Biochemist: The target is a T9SS C-terminal target domain-containing protein from Ignavibacteriales.

Target sequence: MFIDDIELSMDVSSDVRDDVNINSFELKQNYPNPFNPSTVISYSIPQNAFVTLKVYNILGNEVSTLVNEQKAAGNYSVTFNASQLSTGIYFYTLQSGNYSETKKLILMK

Starting minibinder: SPPPPPFSKEELEELLEDLEETMEEFEELGLEEFKKMFGDESPEEAKIIYERLLTALKEAIEIVKERLAA

Modelled complex:
Amino acid sequence: MFIDDIELSMDVSSDVRDDVNINSFELKQNYPNPFNPSTVISYSIPQNAFVTLKVYNILGNEVSTLVNEQKAAGNYSVTFNASQLSTGIYFYTLQSGNYSETKKLILMK
Amino acid sequence: SPPPPPFSKEELEELLEDLEETMEEFEELGLEEFKKMFGDESPEEAKIIYERLLTALKEAIEIVKERLAA
């Protein structure tokens, strides 16, 4: 269970940029989820880095590579088209250096 | 032979917990509330999608458990 505790530590200063995406890697849950056959995966890169975003089936076999390149700091989105895949659960992993985060996709065709 | 799966045992445990929570959430939600959130066409299609969703989650849970036991 992951709890966002920003309510307790939230700073009330007026114009501090909470564009926190520039301070850390972040992998967002795809939307829509469930999806058919396309979904959008959003993520954030805090500094210039080599980044991969890959999709795996539940057996751990890679079924798609969505990102495999050097990326500048910023907020990004990529469309995943799963028209050639079967209904089921998949995992997608954002990785760069020591950072790695995985979330699930629910494909309902 | 193919390389080992990319996910560590710790990552698989986290994914399993997330899958089980999602399964429980959809089961607790039920078909009627699911239709309000995800069924945007017809009640018949919403029921089919709901049942397939639960089946897919159950299958994924079983596979991840098998990988953890391996």

Structural biologist: Every structure and binding outcome here is computed, not measured.

Biochemist: The first variant swaps E17L, D18M and A60Y into the binder. E17 has no steady partner, D18 forms a salt bridge with target K104, and A60 rests against target I58 and I89. How would you describe the impact on binding?

Structural biologist: Strongly negative, the predictions say, and no reliable pose emerges. Losing the charge pair or crowding alanine's spot could each be responsible. The starting design remains the template, our best so far.

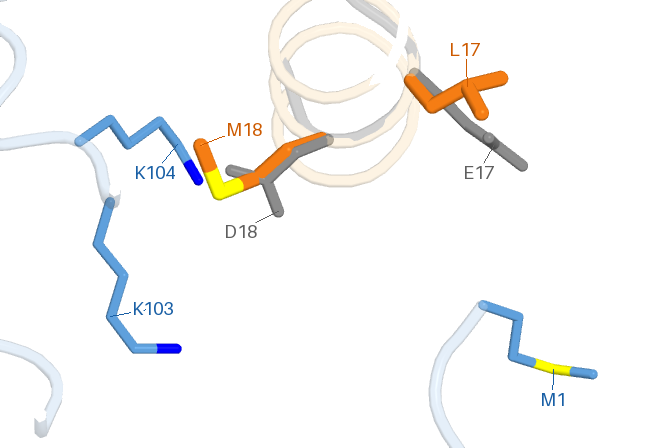
D18M and E17L overlaid on the earlier pose near target M1, K103 and K104, with old side chains gray, new ones orange and target residues blue. Here and below, any dashes link polar atoms that lie close in one sampled model; the text follows the consensus of the predictions, so the two can differ.

Biochemist: L57, in the binder's third helix, leans on target I89. Would L57Y make binding worse or better?

Structural biologist: Much worse, as modelled, with no trustworthy placement. Tyrosine may be too bulky or polar for this hydrophobic contact.

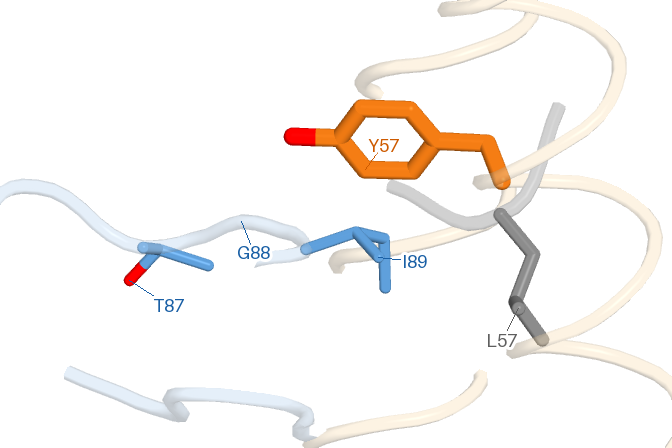
L57Y beside target T87, G88 and I89.

Biochemist: D18Y alone replaces the first helix's salt bridge partner for target K104. Would it bind better or worse than the template?

Structural biologist: Worse, by prediction. Y18 meets target I3, D5 and K104, but the binder shifts. Its P5, L19 and F34 gain contacts, while P6, F7 and L15 part from target G60, Y56 and T102, respectively. The added surface apparently cannot repay the lost charge pair and contacts.

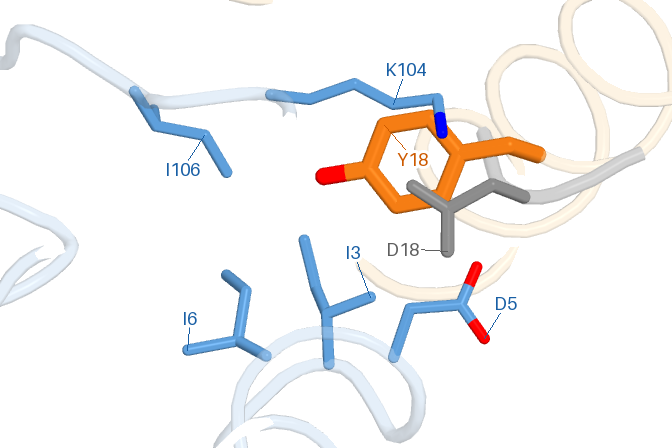
D18Y with target I3, D5, I6, K104 and I106.

Biochemist: Binder L19 also lies against target K104. Is L19D a gain or a loss?

Structural biologist: A large predicted loss, leaving the pose uncertain. An acid near lysine sounds attractive, but leucine probably covers the lysine's hydrocarbon stem, where a buried charge would be costly.

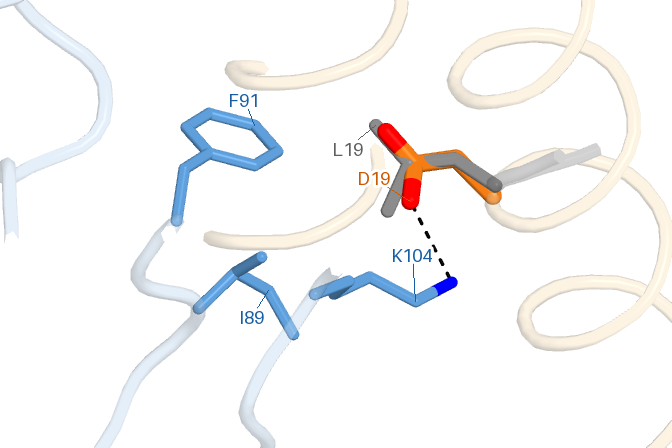
L19D with target I89, F91 and K104.

Biochemist: Next are P6M, E17W and D18E. Binder P6 touches target Y56 and G60, E17 is free, and D18 pairs with target K104. Say whether they raise binding.

Structural biologist: They don't; predicted binding falls steeply, and no dependable complex forms. Glutamate keeps the charge, but its extra length cannot be judged apart from the other swaps.

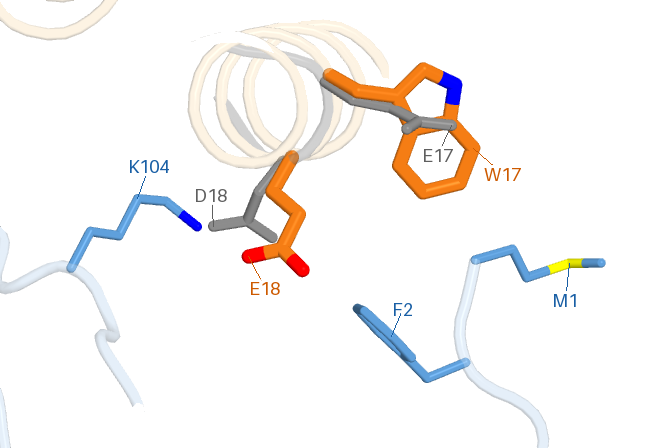
D18E and E17W overlaid on the earlier pose near target M1, F2 and K104.

Biochemist: F26, in the binder's first helix, has no steady target contact. What is the impact of F26Y?

Structural biologist: Strongly positive in the predictions, so this becomes the template. Y26 only grazes target P34, and binder I63 takes over from R67 against target L59. Those small changes don't explain so large a gain.

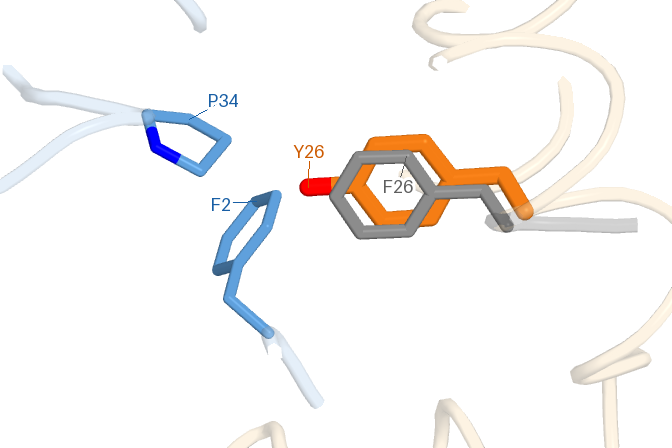
F26Y near target F2 and P34.

Biochemist: Now L15H, L19Y and L53Q. Binder L15 contacts target F91 and T102, L19 contacts F91 and K104, and L53 contacts I106 and M108. Worse or better?

Structural biologist: Far worse, as computed, without a credible pose. Each swap brings polar atoms into a largely hydrophobic contact, though the blame can't be divided.

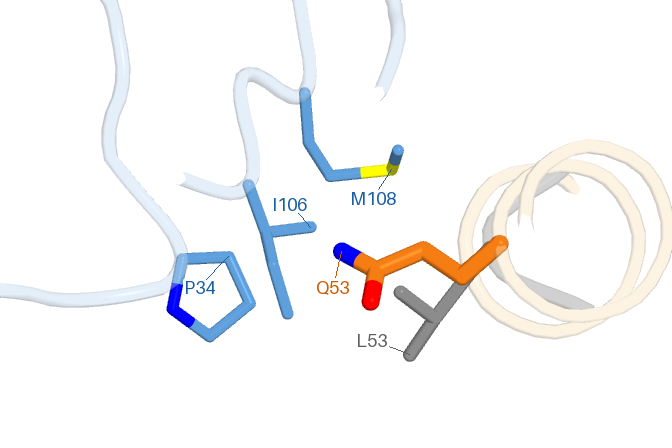
L53Q overlaid on the earlier pose near target P34, I106 and M108.

Biochemist: Binder E11 just brushes target S100 and T102. How would E11F compare with the template?

Structural biologist: It is expected to bind much worse. F11 only skims T102, while the pose shifts and binder P6 and F7 leave target Y56, with P6 also losing G60. The ring seems to unsettle that loop for little return.

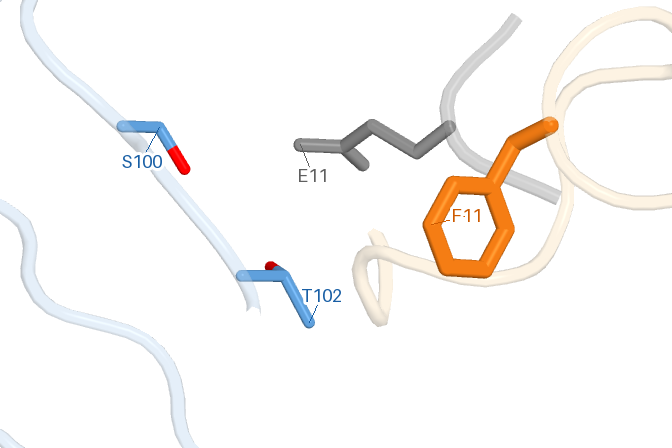
E11F beside target S100 and T102.

Biochemist: Take D18E, A56M and R67H. Binder D18 pairs with target K104, A56 lightly touches G88, I89 and M108, and R67 hydrogen-bonds to the I58 backbone. Gain or loss?

Structural biologist: Seemingly a heavy loss, as the prediction finds no convincing pose. Methionine might crowd the interface, or histidine fall short of the backbone, but neither is isolated.

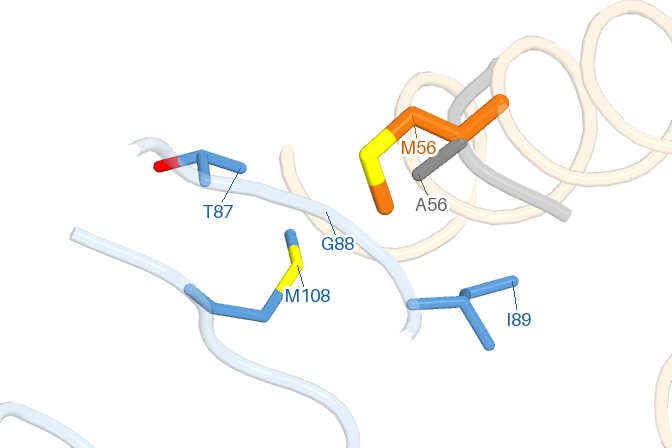
A56M with target T87, G88, I89 and M108.

Biochemist: Binder L57 still sits against target I89. Does L57Y raise binding now that Y26 is present?

Structural biologist: It doesn't; modelled binding again drops sharply and the placement is unreliable. That strengthens the inference that tyrosine fits poorly here.

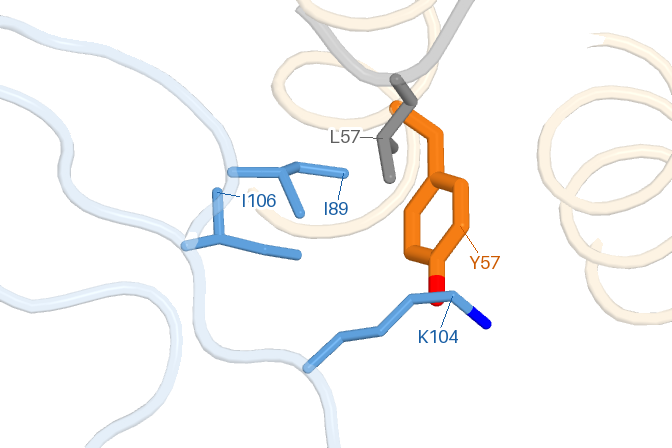
L57Y with target I89, K104 and I106.

Biochemist: What about E11R, A60S and R67M? Binder E11 skims target S100 and T102, A60 meets I58 and I89, and R67 bonds to the I58 backbone.

Structural biologist: Very negative, going by the prediction, with no settled pose. Serine puts a hydroxyl against the isoleucines and methionine cannot donate arginine's hydrogen bond; either might matter, as might the charge reversal.

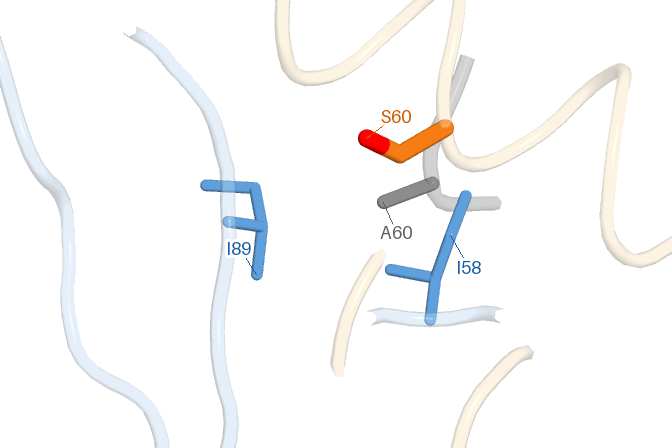
A60S beside target I58 and I89.

Biochemist: Then L12W, I49M and I63T. Binder L12 has no steady contact, I49 grazes target M108, and I63 touches target I58 and L59. Worse or better?

Structural biologist: Better, as predicted, and all are carried into the template. W12 lies against target G60 and F91, M49 still grazes M108, and T63 keeps I58. Binder F38 gains target P34, V64 loses F91, and R67 now touches L59, moving its hydrogen bond to that backbone. Tryptophan's broad ring is a plausible contributor, but it isn't tested alone.

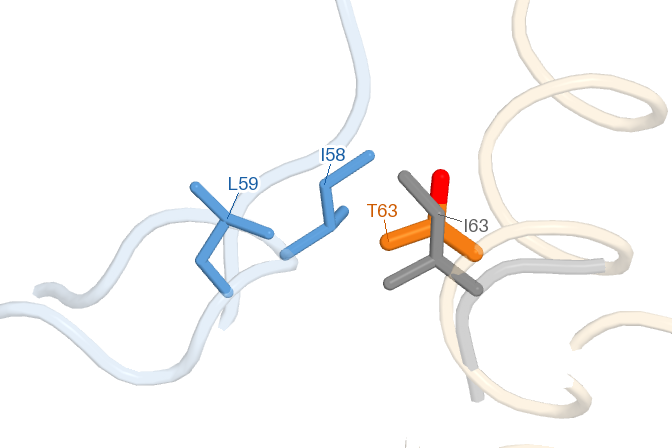
I63T beside target I58 and L59.

Biochemist: P5G, K36R and S42T change binder residues with no steady target contact. Better or worse than the template?

Structural biologist: Neither; about the same in the predictions, so the template stays. G5 brushes target G60 and the others remain out of contact, which probably explains the indifference.

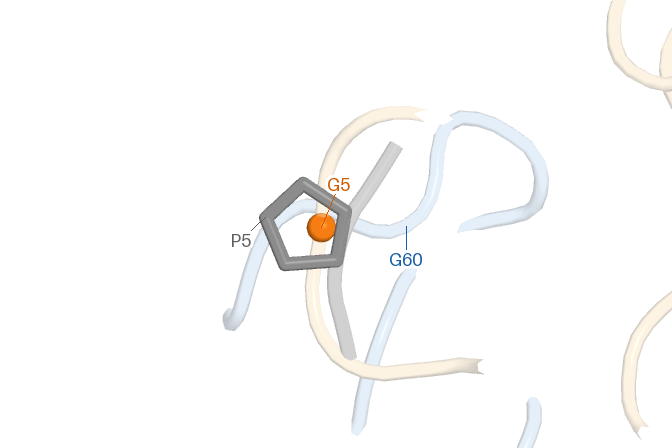
P5G near target G60.

Biochemist: Consider L15H, M49V and R52Y. Binder L15 touches target F91 and T102, M49 skims M108, and R52 hydrogen-bonds to the K109 backbone. Gain or loss?

Structural biologist: A large computed loss. H15 keeps the same neighbours, V49 settles against target M108, and Y52 meets T87 and M108 without the hydrogen bond. Losing that bond or burying a polar histidine may outweigh the added packing.

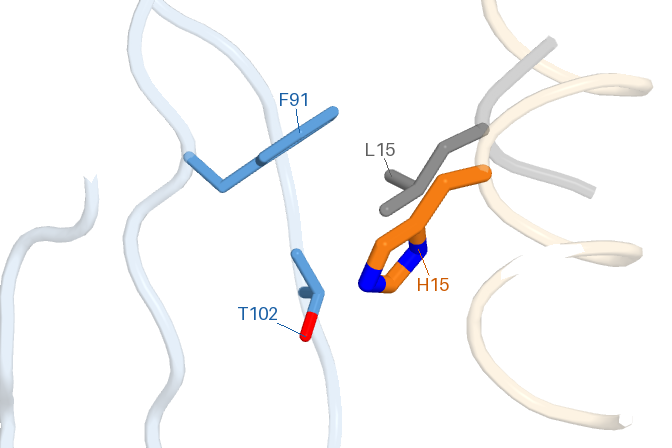
L15H against target F91 and T102.

Biochemist: Do P4M, E17A and L53I raise binding? Binder P4 and E17 lack steady contacts, while L53 rests on target I106 and M108.

Structural biologist: They do, by prediction, and this is the new template. M4 and A17 stay out of contact, I53 keeps only M108, and binder A56 closes on target I89. The third helix may seat more snugly, but the contacts don't single out a cause.

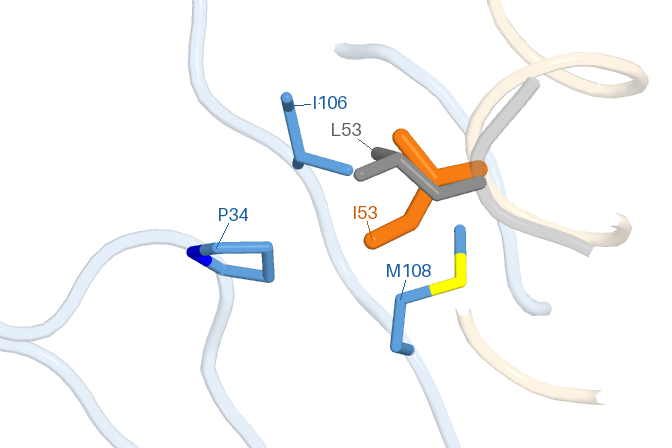
L53I with target P34, I106 and M108.

Biochemist: Now P5G, E11F and D18S. Binder P5 is free, E11 brushes target S100, and D18 has its salt bridge to target K104. What is the impact?

Structural biologist: Negative, the modelling suggests. G5 touches nothing steadily, F11 reaches target F91 and T102, S18 hydrogen-bonds to K104, and binder V64 gains I58. However, binder P6 loses Y56 and G60, and F7 loses T102. As before, F11 accompanies a loosened loop, and serine may be a weak substitute for a charge.

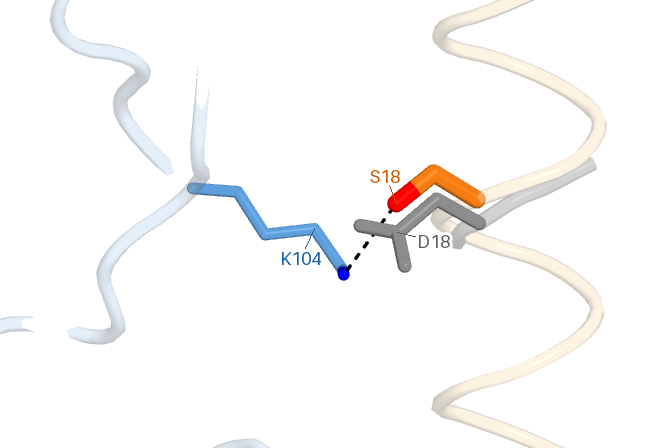
D18S beside target K104.

Biochemist: Would F7Y, A60G and R67K make things worse or better? Binder F7 contacts target Y56, F91 and T102, A60 contacts I58 and I89, and R67 bonds to the L59 backbone.

Structural biologist: Predicted to be much worse, with no believable pose. The swaps look mild, but an added hydroxyl, a helix-weakening glycine and a shorter basic side chain could each disturb a close fit.

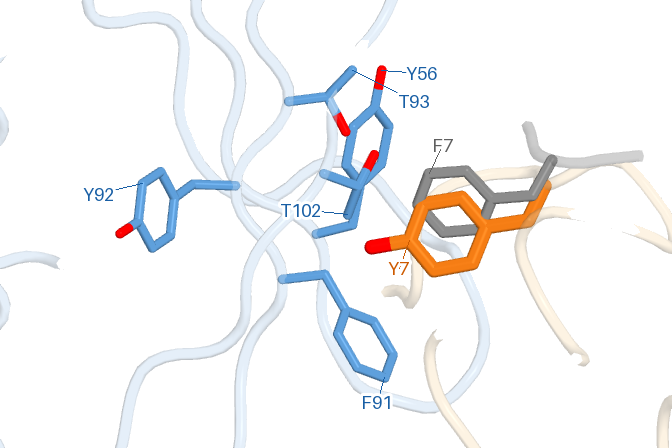
F7Y overlaid on the earlier pose near target Y56, F91, Y92, T93 and T102.

Biochemist: And E11L, L15E and A56V? Binder E11 grazes target S100, L15 touches F91 and T102, and A56 touches I89. Better or worse than the template?

Structural biologist: Far worse, as computed. L11 meets target T102, E15 keeps only F91, and V56 contacts G88, I89 and M108. Binder R52 and V64 gain packing, but P6 leaves target G60, L57 leaves I89, and D18 fits less closely against K104. An acid against F91 is a likely liability, and valine may prop the helix away.

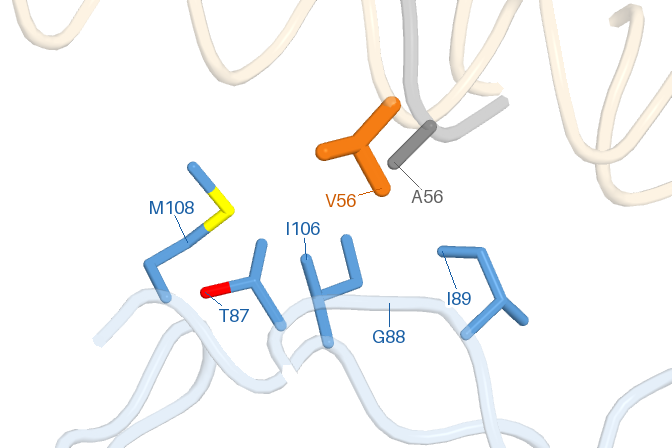
A56V with target T87, G88, I89, I106 and M108.

Biochemist: Which design is best overall?

Structural biologist: The template carrying P4M, L12W, E17A, F26Y, I49M, L53I and I63T. It has a confidently modelled interface and is predicted to bind far better than the start.

Final sequence: SPPMPPFSKEEWEELLADLEETMEEYEELGLEEFKKMFGDESPEEAKIMYERILTALKEAIETVKERLAA

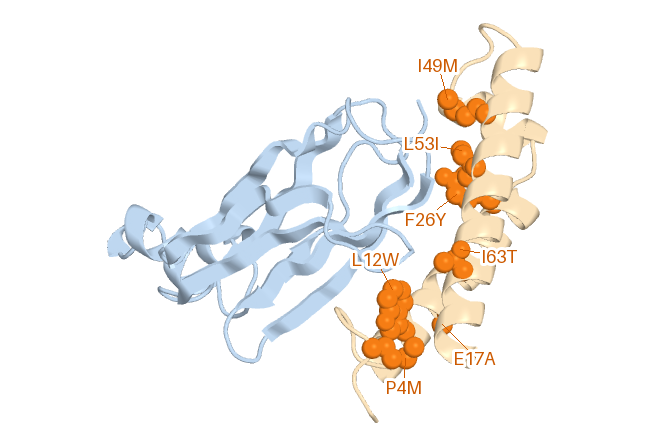
The final complex, with the target pale blue, the binder pale orange and side chains that differ from the start as orange spheres.

Biochemist: What does this target want from a binder?

Structural biologist: The predictions favor hydrophobic cover for its strands. Binder P6, F7, W12, L15 and L19 span target Y56, G60, F91 and T102, while I53, A56, L57 and A60 cover M108, I89 and I58. Polar groups secure the edges: binder D18 and T22 engage target K104, R52 bonds to T87 and the K109 backbone, and R67 to the L59 backbone. Tyrosine at binder position 26 is favored despite little direct contact.

They disfavor tyrosine at binder positions 18 and 57, aspartate at 19 and phenylalanine at 11. On weaker evidence from combined swaps, keep 15 hydrophobic, 56 and 60 as alanine, and 52 and 67 as arginine. New contacts seem worth little when they displace the binder's N-terminal loop.